Student: The target is a DUF3658 domain-containing protein from Gammaproteobacteria: MDDEPKFDPPLTPEQQAQASALSDSELTEIDEAILRNTDTNWRKVARVVGSTMLNLEGKHKGLPDVFYAQRIKSLVKGGLLVSQGNLNRMRQSEVKRLKIENDKTS

The starting nanobody is: QVQLQESGGGLVQAGGSLRLSCAASGNTSSIYQMGWYRQAPGKEREFVAGILSGFRVYADSVKGRFTISRDNAKNTVYLQMNSLKPEDTAVYYCAAIDRRTLEEYWGQGTQVTVSS

The two are predicted to dock like this:
Amino acid sequence: MDDEPKFDPPLTPEQQAQASALSDSELTEIDEAILRNTDTNWRKVARVVGSTMLNLEGKHKGLPDVFYAQRIKSLVKGGLLVSQGNLNRMRQSEVKRLKIENDKTS
Amino acid sequence: QVQLQESGGGLVQAGGSLRLSCAASGNTSSIYQMGWYRQAPGKEREFVAGILSGFRVYADSVKGRFTISRDNAKNTVYLQMNSLKPEDTAVYYCAAIDRRTLEEYWGQGTQVTVSS
């Protein structure tokens, strides 16, 4: 039967409370950091997560890797990233950006 | 609740240009990812362009011809469509994702028709 969890674990109630306490600017910083740690070539989601957490230098202690994986799913849903593999398993999925245009004055 | 309102669609000849706008209203403080999708009759909706902060992404079919931009103060996103082709004919939808809840919001769509 279906019997073993094959997915990344959910946030604990404590982790969810910490995530819910993030400000809008903190969430923006996290999503921008994720995008800076992606590439136009395929990259493992777990690698993007780890690089992002390192780039943030422990700024959000207590938030687990799966929090960042959830943000990545949203970026895929919004078209900023494309994916392959099962996004519910960050070690068994990959993402990339489509080729980025140079940022122009807004 | 967030409401998205597209504008700027219409009929244009091949080679022409149009500029679409999408204004977000309501409880917009957490709206962050915004983008454009399109759907031609009998086809699946397809991604056209997306923007988050200074990051911009385009589908290959429109790259070099379409430009997405955003007015952060107004929570309005634009799609400048140049060198239009008949295959660009579609209903164009604006979409947004709430940065906190990750909920999707969609506009009603605006028709773009490119005649030869």
């Amino acid at each position: 039967m279906d019997d073993e969890p094959k997915f990344d674990p959910p946030l604990t109630p404590e982790q969810q409370a910490q995530a819910s306490a993030l400000s809008d600017s903190e969430l923006t910083e996290i999503d921008e950091a994720i995008l800076r740690n992606t590439d136009t070539n395929w990259r493992k989601v777990a690698r993007v997560v780890g690089s992002t957490m390192l780039n943030l230098e422990g700024k959000h202690k207590g938030l687990p890797d799966v929090f960042y994986a959830q943000r990545i799913k949203s970026l895929v849903k919004g078209g900023l990233l494309v994916s392959q593999g099962n996004l519910n398993r960050m070690r068994q999925s990959e993402v990339k950006r489509l080729k980025i245009e140079n940022d122009k004055t807004s | 609740q967030v409401q998205l309102q597209e504008s700027g669609g219409g009929l244009v000849q091949a080679g022409g240009s149009l500029r679409l706008s999408c204004a977000a209203s309501g409880n917009t403080s957490s709206i962050y990812q915004m983008g454009w999708y399109r759907q031609a009759p009998g086809k699946e909706r397809e991604f056209v362009a997306g923007i988050l902060s200074g990051f911009r992404v385009y589908a290959d079919s429109v790259k070099g011809r379409f430009t997405i931009s955003r007015d952060n103060a107004k929570n309005t996103v634009y799609l400048q469509m140049n060198s239009l082709k008949p295959e660009d004919t579609a209903v164009y939808y604006c979409a947004a994702i709430d940065r906190r809840t990750l909920e999707e919001y969609w506009g009603q769509g605006t028709q773009v028709t490119v005649s030869s």

Where do they meet?

Tutor: Numbering each chain sequentially, the site covers the target's acidic helix around Asp24 to Glu32, a helix bearing Arg71 to Lys77, and nearby loops, including Gly79 and Leu80. All structures and binding effects here come from a computer model, not from measurement.

Student: The first trial is Ser29 to Gly in CDR1, where the serine grazes target Asp24. What happens?

Tutor: The ranking holds, and the starting design remains the incumbent, our best so far. Glycine grazes Asp24 too.

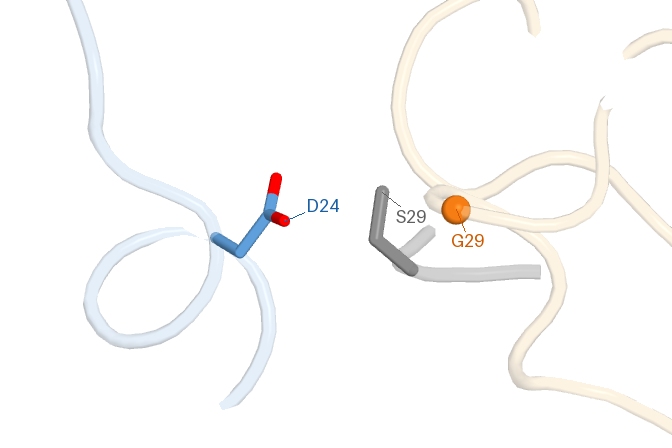
Ser29 to Gly beside target Asp24, with the old side chain gray, the new orange and target residues blue. The close-ups each come from a single predicted structure, whose polar contacts are dashed; the text goes by what most predictions agree on, which may be fewer bonds.

Student: Leu52 in CDR2 rests against target Leu35 and Leu80. What about Leu52 to Ser?

Tutor: Predicted affinity falls sharply, and no reliable pose emerges. A small polar side chain probably cannot cover that hydrophobic patch.

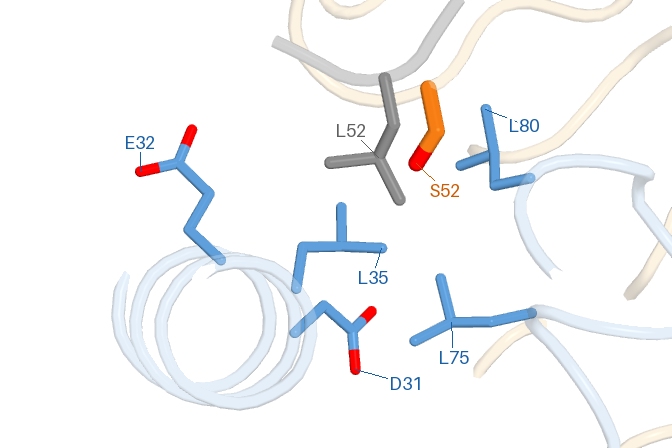
Leu52 to Ser with target Asp31, Glu32, Leu35, Leu75 and Leu80.

Student: And Ile97 to Glu in CDR3? The isoleucine lies against target Lys77.

Tutor: It ranks far worse, and the model cannot place the binder confidently. Glutamate might seem to suit lysine, but this position may need nonpolar contact with the lysine's carbon chain.

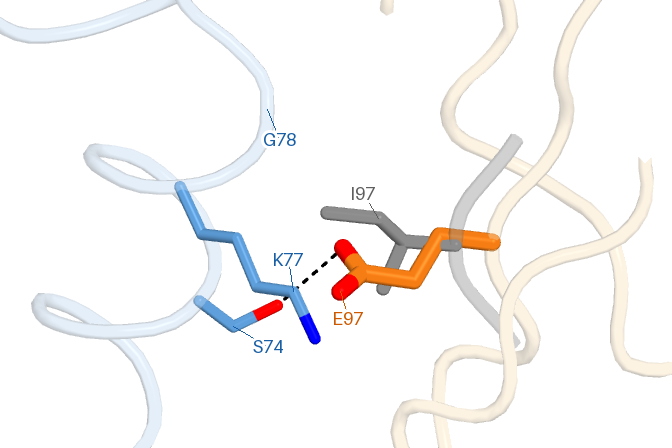
Ile97 to Glu with target Ser74, Lys77 and Gly78.

Student: Arg100 in CDR3 forms a salt bridge with target Asp24, hydrogen-bonds to the Ser20 and Leu22 backbone, and touches Leu27. How does Arg100 to Ile fare?

Tutor: It brings a large predicted loss, with no trustworthy pose. Isoleucine can make none of those polar bonds, which likely anchor the loop.

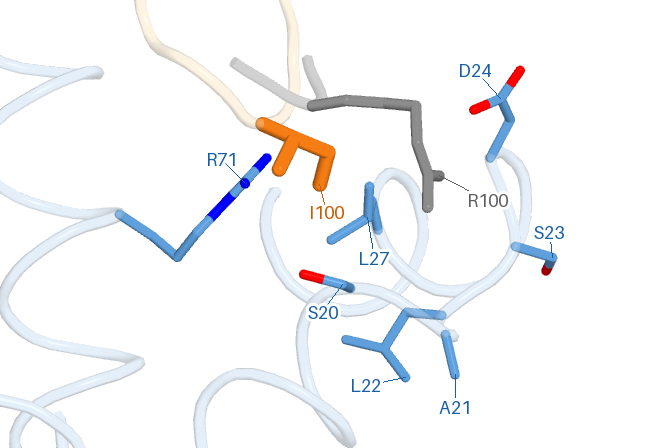
Arg100 to Ile, overlaid on the earlier pose, with target Ser20 through Asp24, Leu27 and Arg71.

Student: Gln33 in CDR1 hydrogen-bonds to target Ser74 and touches Leu75. What does Gln33 to Leu do?

Tutor: The modelled interface deteriorates. Leucine meets target Gly78 and Leu80 instead, and binder Leu52 and Ser53 lose some packing. Binder Glu104 gains a salt bridge to target Lys77, apparently too little to offset that and the missing hydrogen bond.

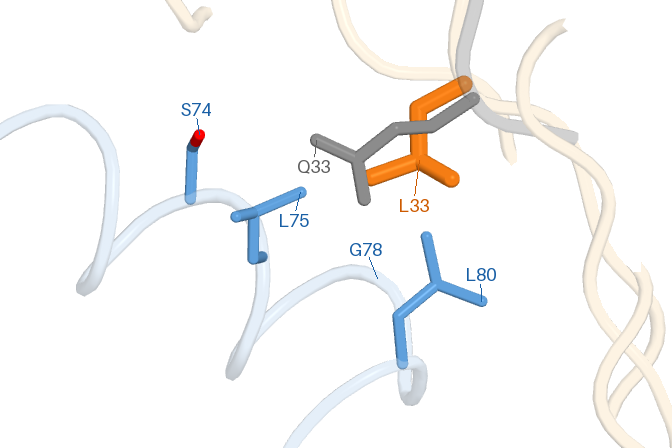
Gln33 to Leu with target Ser74, Leu75, Gly78 and Leu80.

Student: Arg99 in CDR3 touches target Asp24 and Leu27, hydrogen-bonds to Thr28, and bonds through its own backbone to Arg71. What about Arg99 to Val?

Tutor: It ranks better and becomes the incumbent. Valine keeps everything but the Thr28 bond. Perhaps it supplies the same packing without placing a flexible, positive side chain near target Arg71.

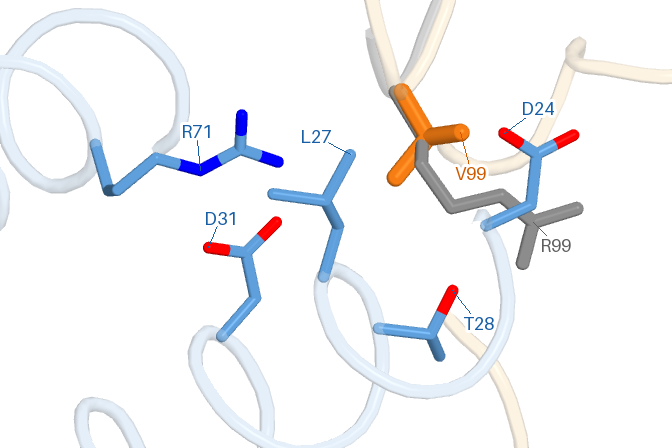
Arg99 to Val with target Asp24, Leu27, Thr28, Asp31 and Arg71.

Student: What if Ile97 to Val shortens the side chain lying on target Lys77?

Tutor: By the model, that design is less likely to bind. Valine loses Lys77 and only brushes target Ser74, though binder Gln33 picks up target Gly78. Taken with the glutamate, this suggests both reach and nonpolar character matter.

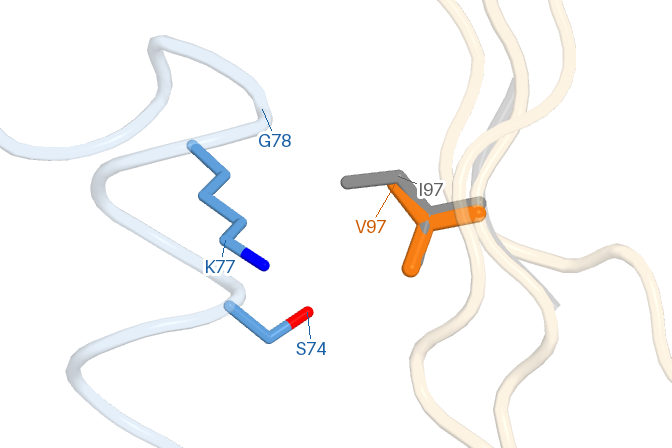
Ile97 to Val with target Ser74, Lys77 and Gly78.

Student: Gly54 in CDR2 has no consistent partner. What comes of Gly54 to Arg?

Tutor: Predicted affinity stays about level. Arginine merely skims target Lys104, seemingly finding nothing to hold.

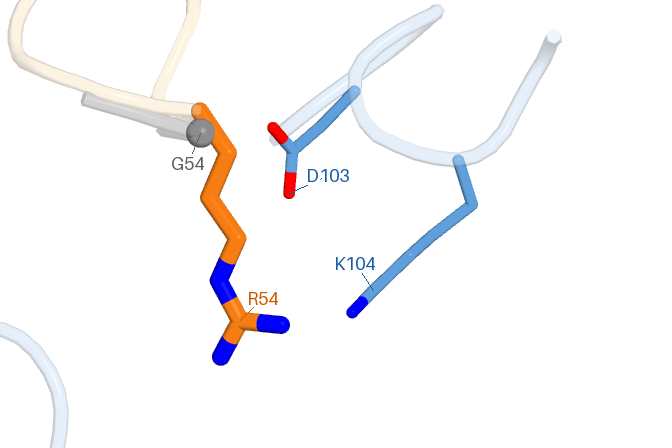
Gly54 to Arg with target Asp103 and Lys104.

Student: And Gly54 to Lys, at that same free position?

Tutor: It ranks alongside the incumbent. Lysine makes no lasting contact and probably faces solvent, so neither substitution is kept.

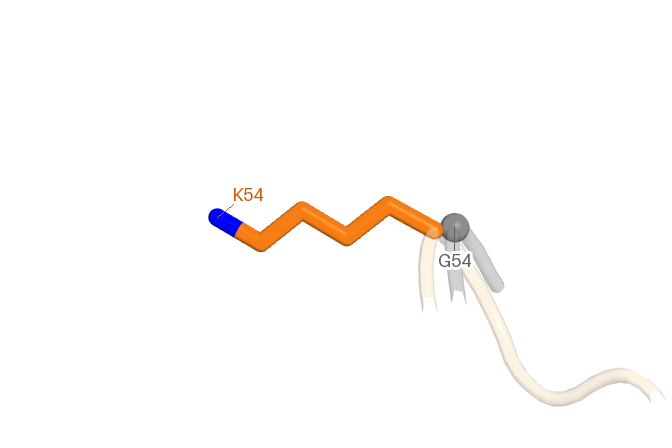
Gly54 to Lys, with no target residue near enough to draw.

Student: In the incumbent, Gln33 hydrogen-bonds to target Ser74's side chain and backbone and touches Leu75 and Leu80. How about Gln33 to Glu?

Tutor: The predicted loss is large. Glutamate sits against target Gly78 and Leu80 without the Ser74 bonds, and binder Ile97 loses target Lys77. Neither glutamate's side chain nor leucine's can donate a hydrogen bond, and burying a charge may add a further cost.

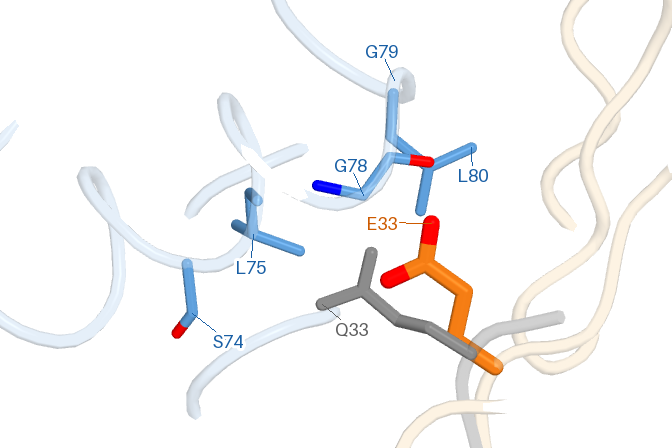
Gln33 to Glu with target Ser74, Leu75, Gly78, Gly79 and Leu80.

Student: Leu102 in CDR3 leans on target Ser74. What does Leu102 to Ile change?

Tutor: Little in the ranking, so leucine stays. Isoleucine, chemically similar, keeps that contact, and its backbone hydrogen-bonds to target Lys77.

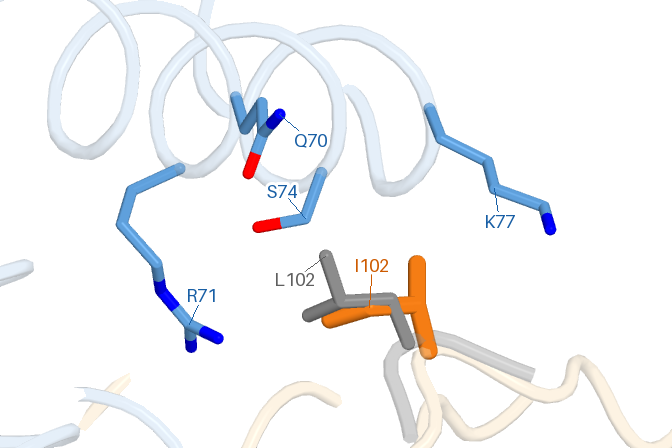
Leu102 to Ile with target Gln70, Arg71, Ser74 and Lys77.

Student: Val57 in CDR2 contacts target Leu80, Leu98 and Ile100. What about Val57 to Ser?

Tutor: Predicted affinity rises, and Ser57 joins Val99 in the incumbent. Serine keeps only Leu80 of those partners but hydrogen-bonds to the backbone of target Gly79, while binder Gln33 loses its Leu80 contact. Satisfying that backbone group plausibly outweighs the lost packing.

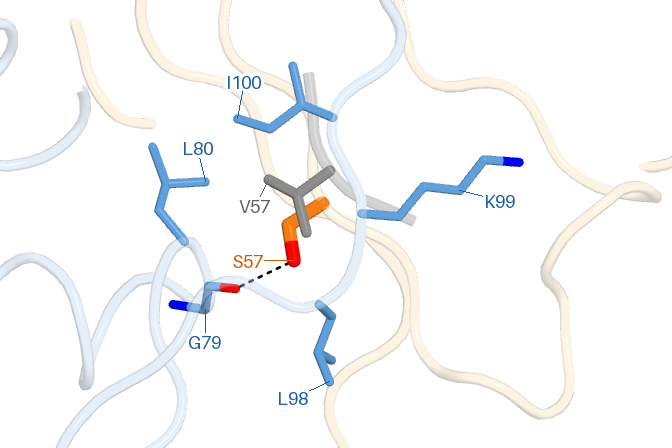
Val57 to Ser with target Gly79, Leu80, Leu98, Lys99 and Ile100.

Student: The next trial pairs Ser29 to Gly with Ser30 to Asp in CDR1. Ser29 grazes target Asp24, and Ser30 hydrogen-bonds to it. What results?

Tutor: There is no clear predicted change, and the pair is not kept. Gly29 has no stable contact, and Asp30 puts negative charge near Asp24. Binder Ile31 replaces Val99 against Asp24, Gln33 trades a bond to target Ser74 for contact with Leu80, and binder Glu104 forms a salt bridge with target Lys77. These shifts may cancel out.

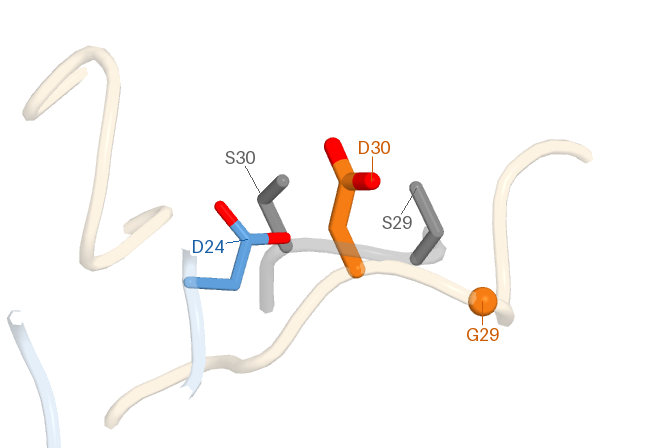
Ser29 to Gly and Ser30 to Asp beside target Asp24.

Student: What if Leu102 to Ala trims the side chain resting on target Ser74?

Tutor: It ranks about the same, and the incumbent stands. Alanine loses that packing but bonds through its backbone to target Lys77, while binder Ser30 loses its bond to target Asp24. Since isoleucine is also tolerated, side-chain size seems unimportant here.

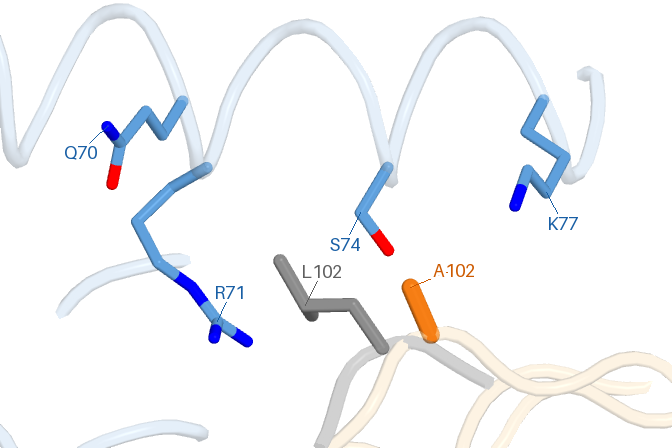
Leu102 to Ala with target Gln70, Arg71, Ser74 and Lys77.

Student: Ile51 in CDR2 just reaches target Leu80. How does Ile51 to Leu do?

Tutor: The modelled interface is about as good, and isoleucine stays. Leucine's contact is equally faint.

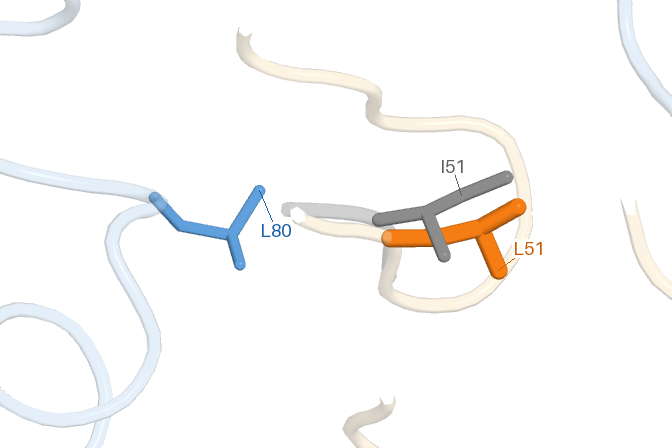
Ile51 to Leu beside target Leu80.

Student: Tyr32 in CDR1 lies against target Thr28 and Asp31, hydrogen-bonding to the latter. What about Tyr32 to Phe?

Tutor: Predicted affinity hardly moves, so the incumbent remains. Phenylalanine keeps Thr28 and loses Asp31, while binder Tyr58 gains contact with target Ile100. The hydroxyl's bond appears dispensable.

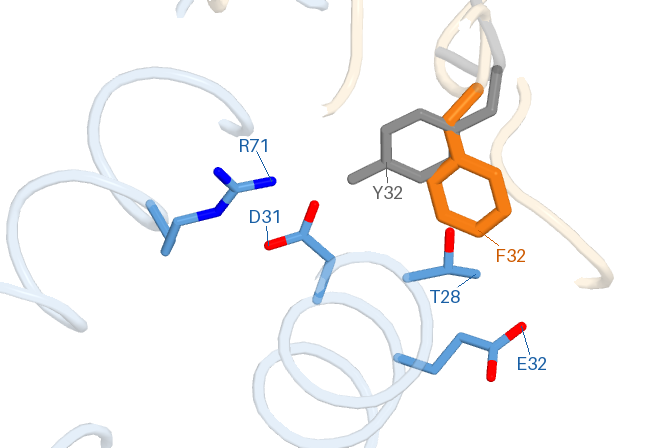
Tyr32 to Phe with target Thr28, Asp31, Glu32 and Arg71.

Student: And Tyr32 to Asn together with Gly54 to Val, replacing that same tyrosine and the partnerless glycine?

Tutor: The modelled interface improves, and both substitutions are kept. Asn32 hydrogen-bonds to target Thr28 and Asp31, Val54 finds no regular partner, and binder Ser30 loses its bond to target Asp24. A compact amide may suit this polar helix face, but neither substitution is tested alone, so the credit cannot be assigned.

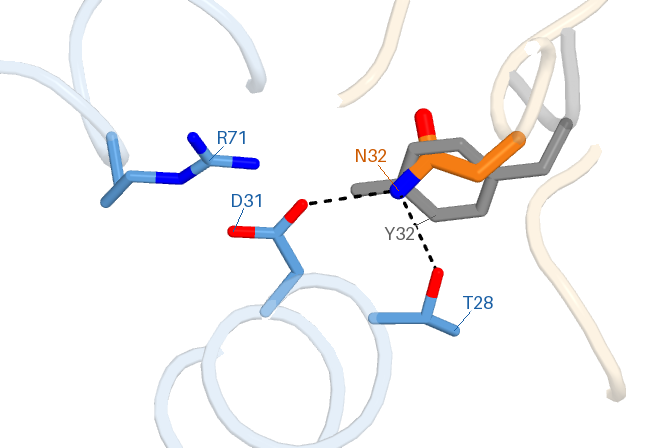
Tyr32 to Asn with target Thr28, Asp31 and Arg71.

Student: Which design is best overall?

Tutor: The one combining Tyr32 to Asn, Gly54 to Val, Val57 to Ser and Arg99 to Val. It ranks far better than the start, with a confidently predicted interface: QVQLQESGGGLVQAGGSLRLSCAASGNTSSINQMGWYRQAPGKEREFVAGILSVFRSYADSVKGRFTISRDNAKNTVYLQMNSLKPEDTAVYYCAAIDVRTLEEYWGQGTQVTVSS

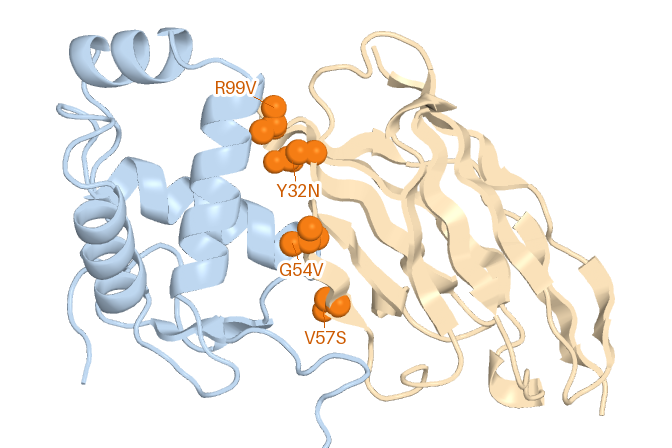
The final complex, target pale blue and binder pale orange, with side chains that differ from the start as orange spheres.

Student: So what does this target want from a binder?

Tutor: The predictions favor arginine at binder position 100 for target Asp24 and the nearby backbone, glutamine at 33 for target Ser74, and substantial nonpolar side chains at 52 and 97 for target Leu80 and Lys77. They also favor compact valine at 99 against target Leu27, serine at 57 for the backbone of target Gly79, and asparagine at 32 facing target Thr28 and Asp31, at least alongside binder Val54.

Binder positions 29, 51, 54 and 102 tolerate the substitutions tried. By the model, the things to avoid are replacing Arg100 or Gln33 with a nonpolar residue, shrinking Leu52 or Ile97, and putting negative charge at 33 or 97, even with a target lysine close by.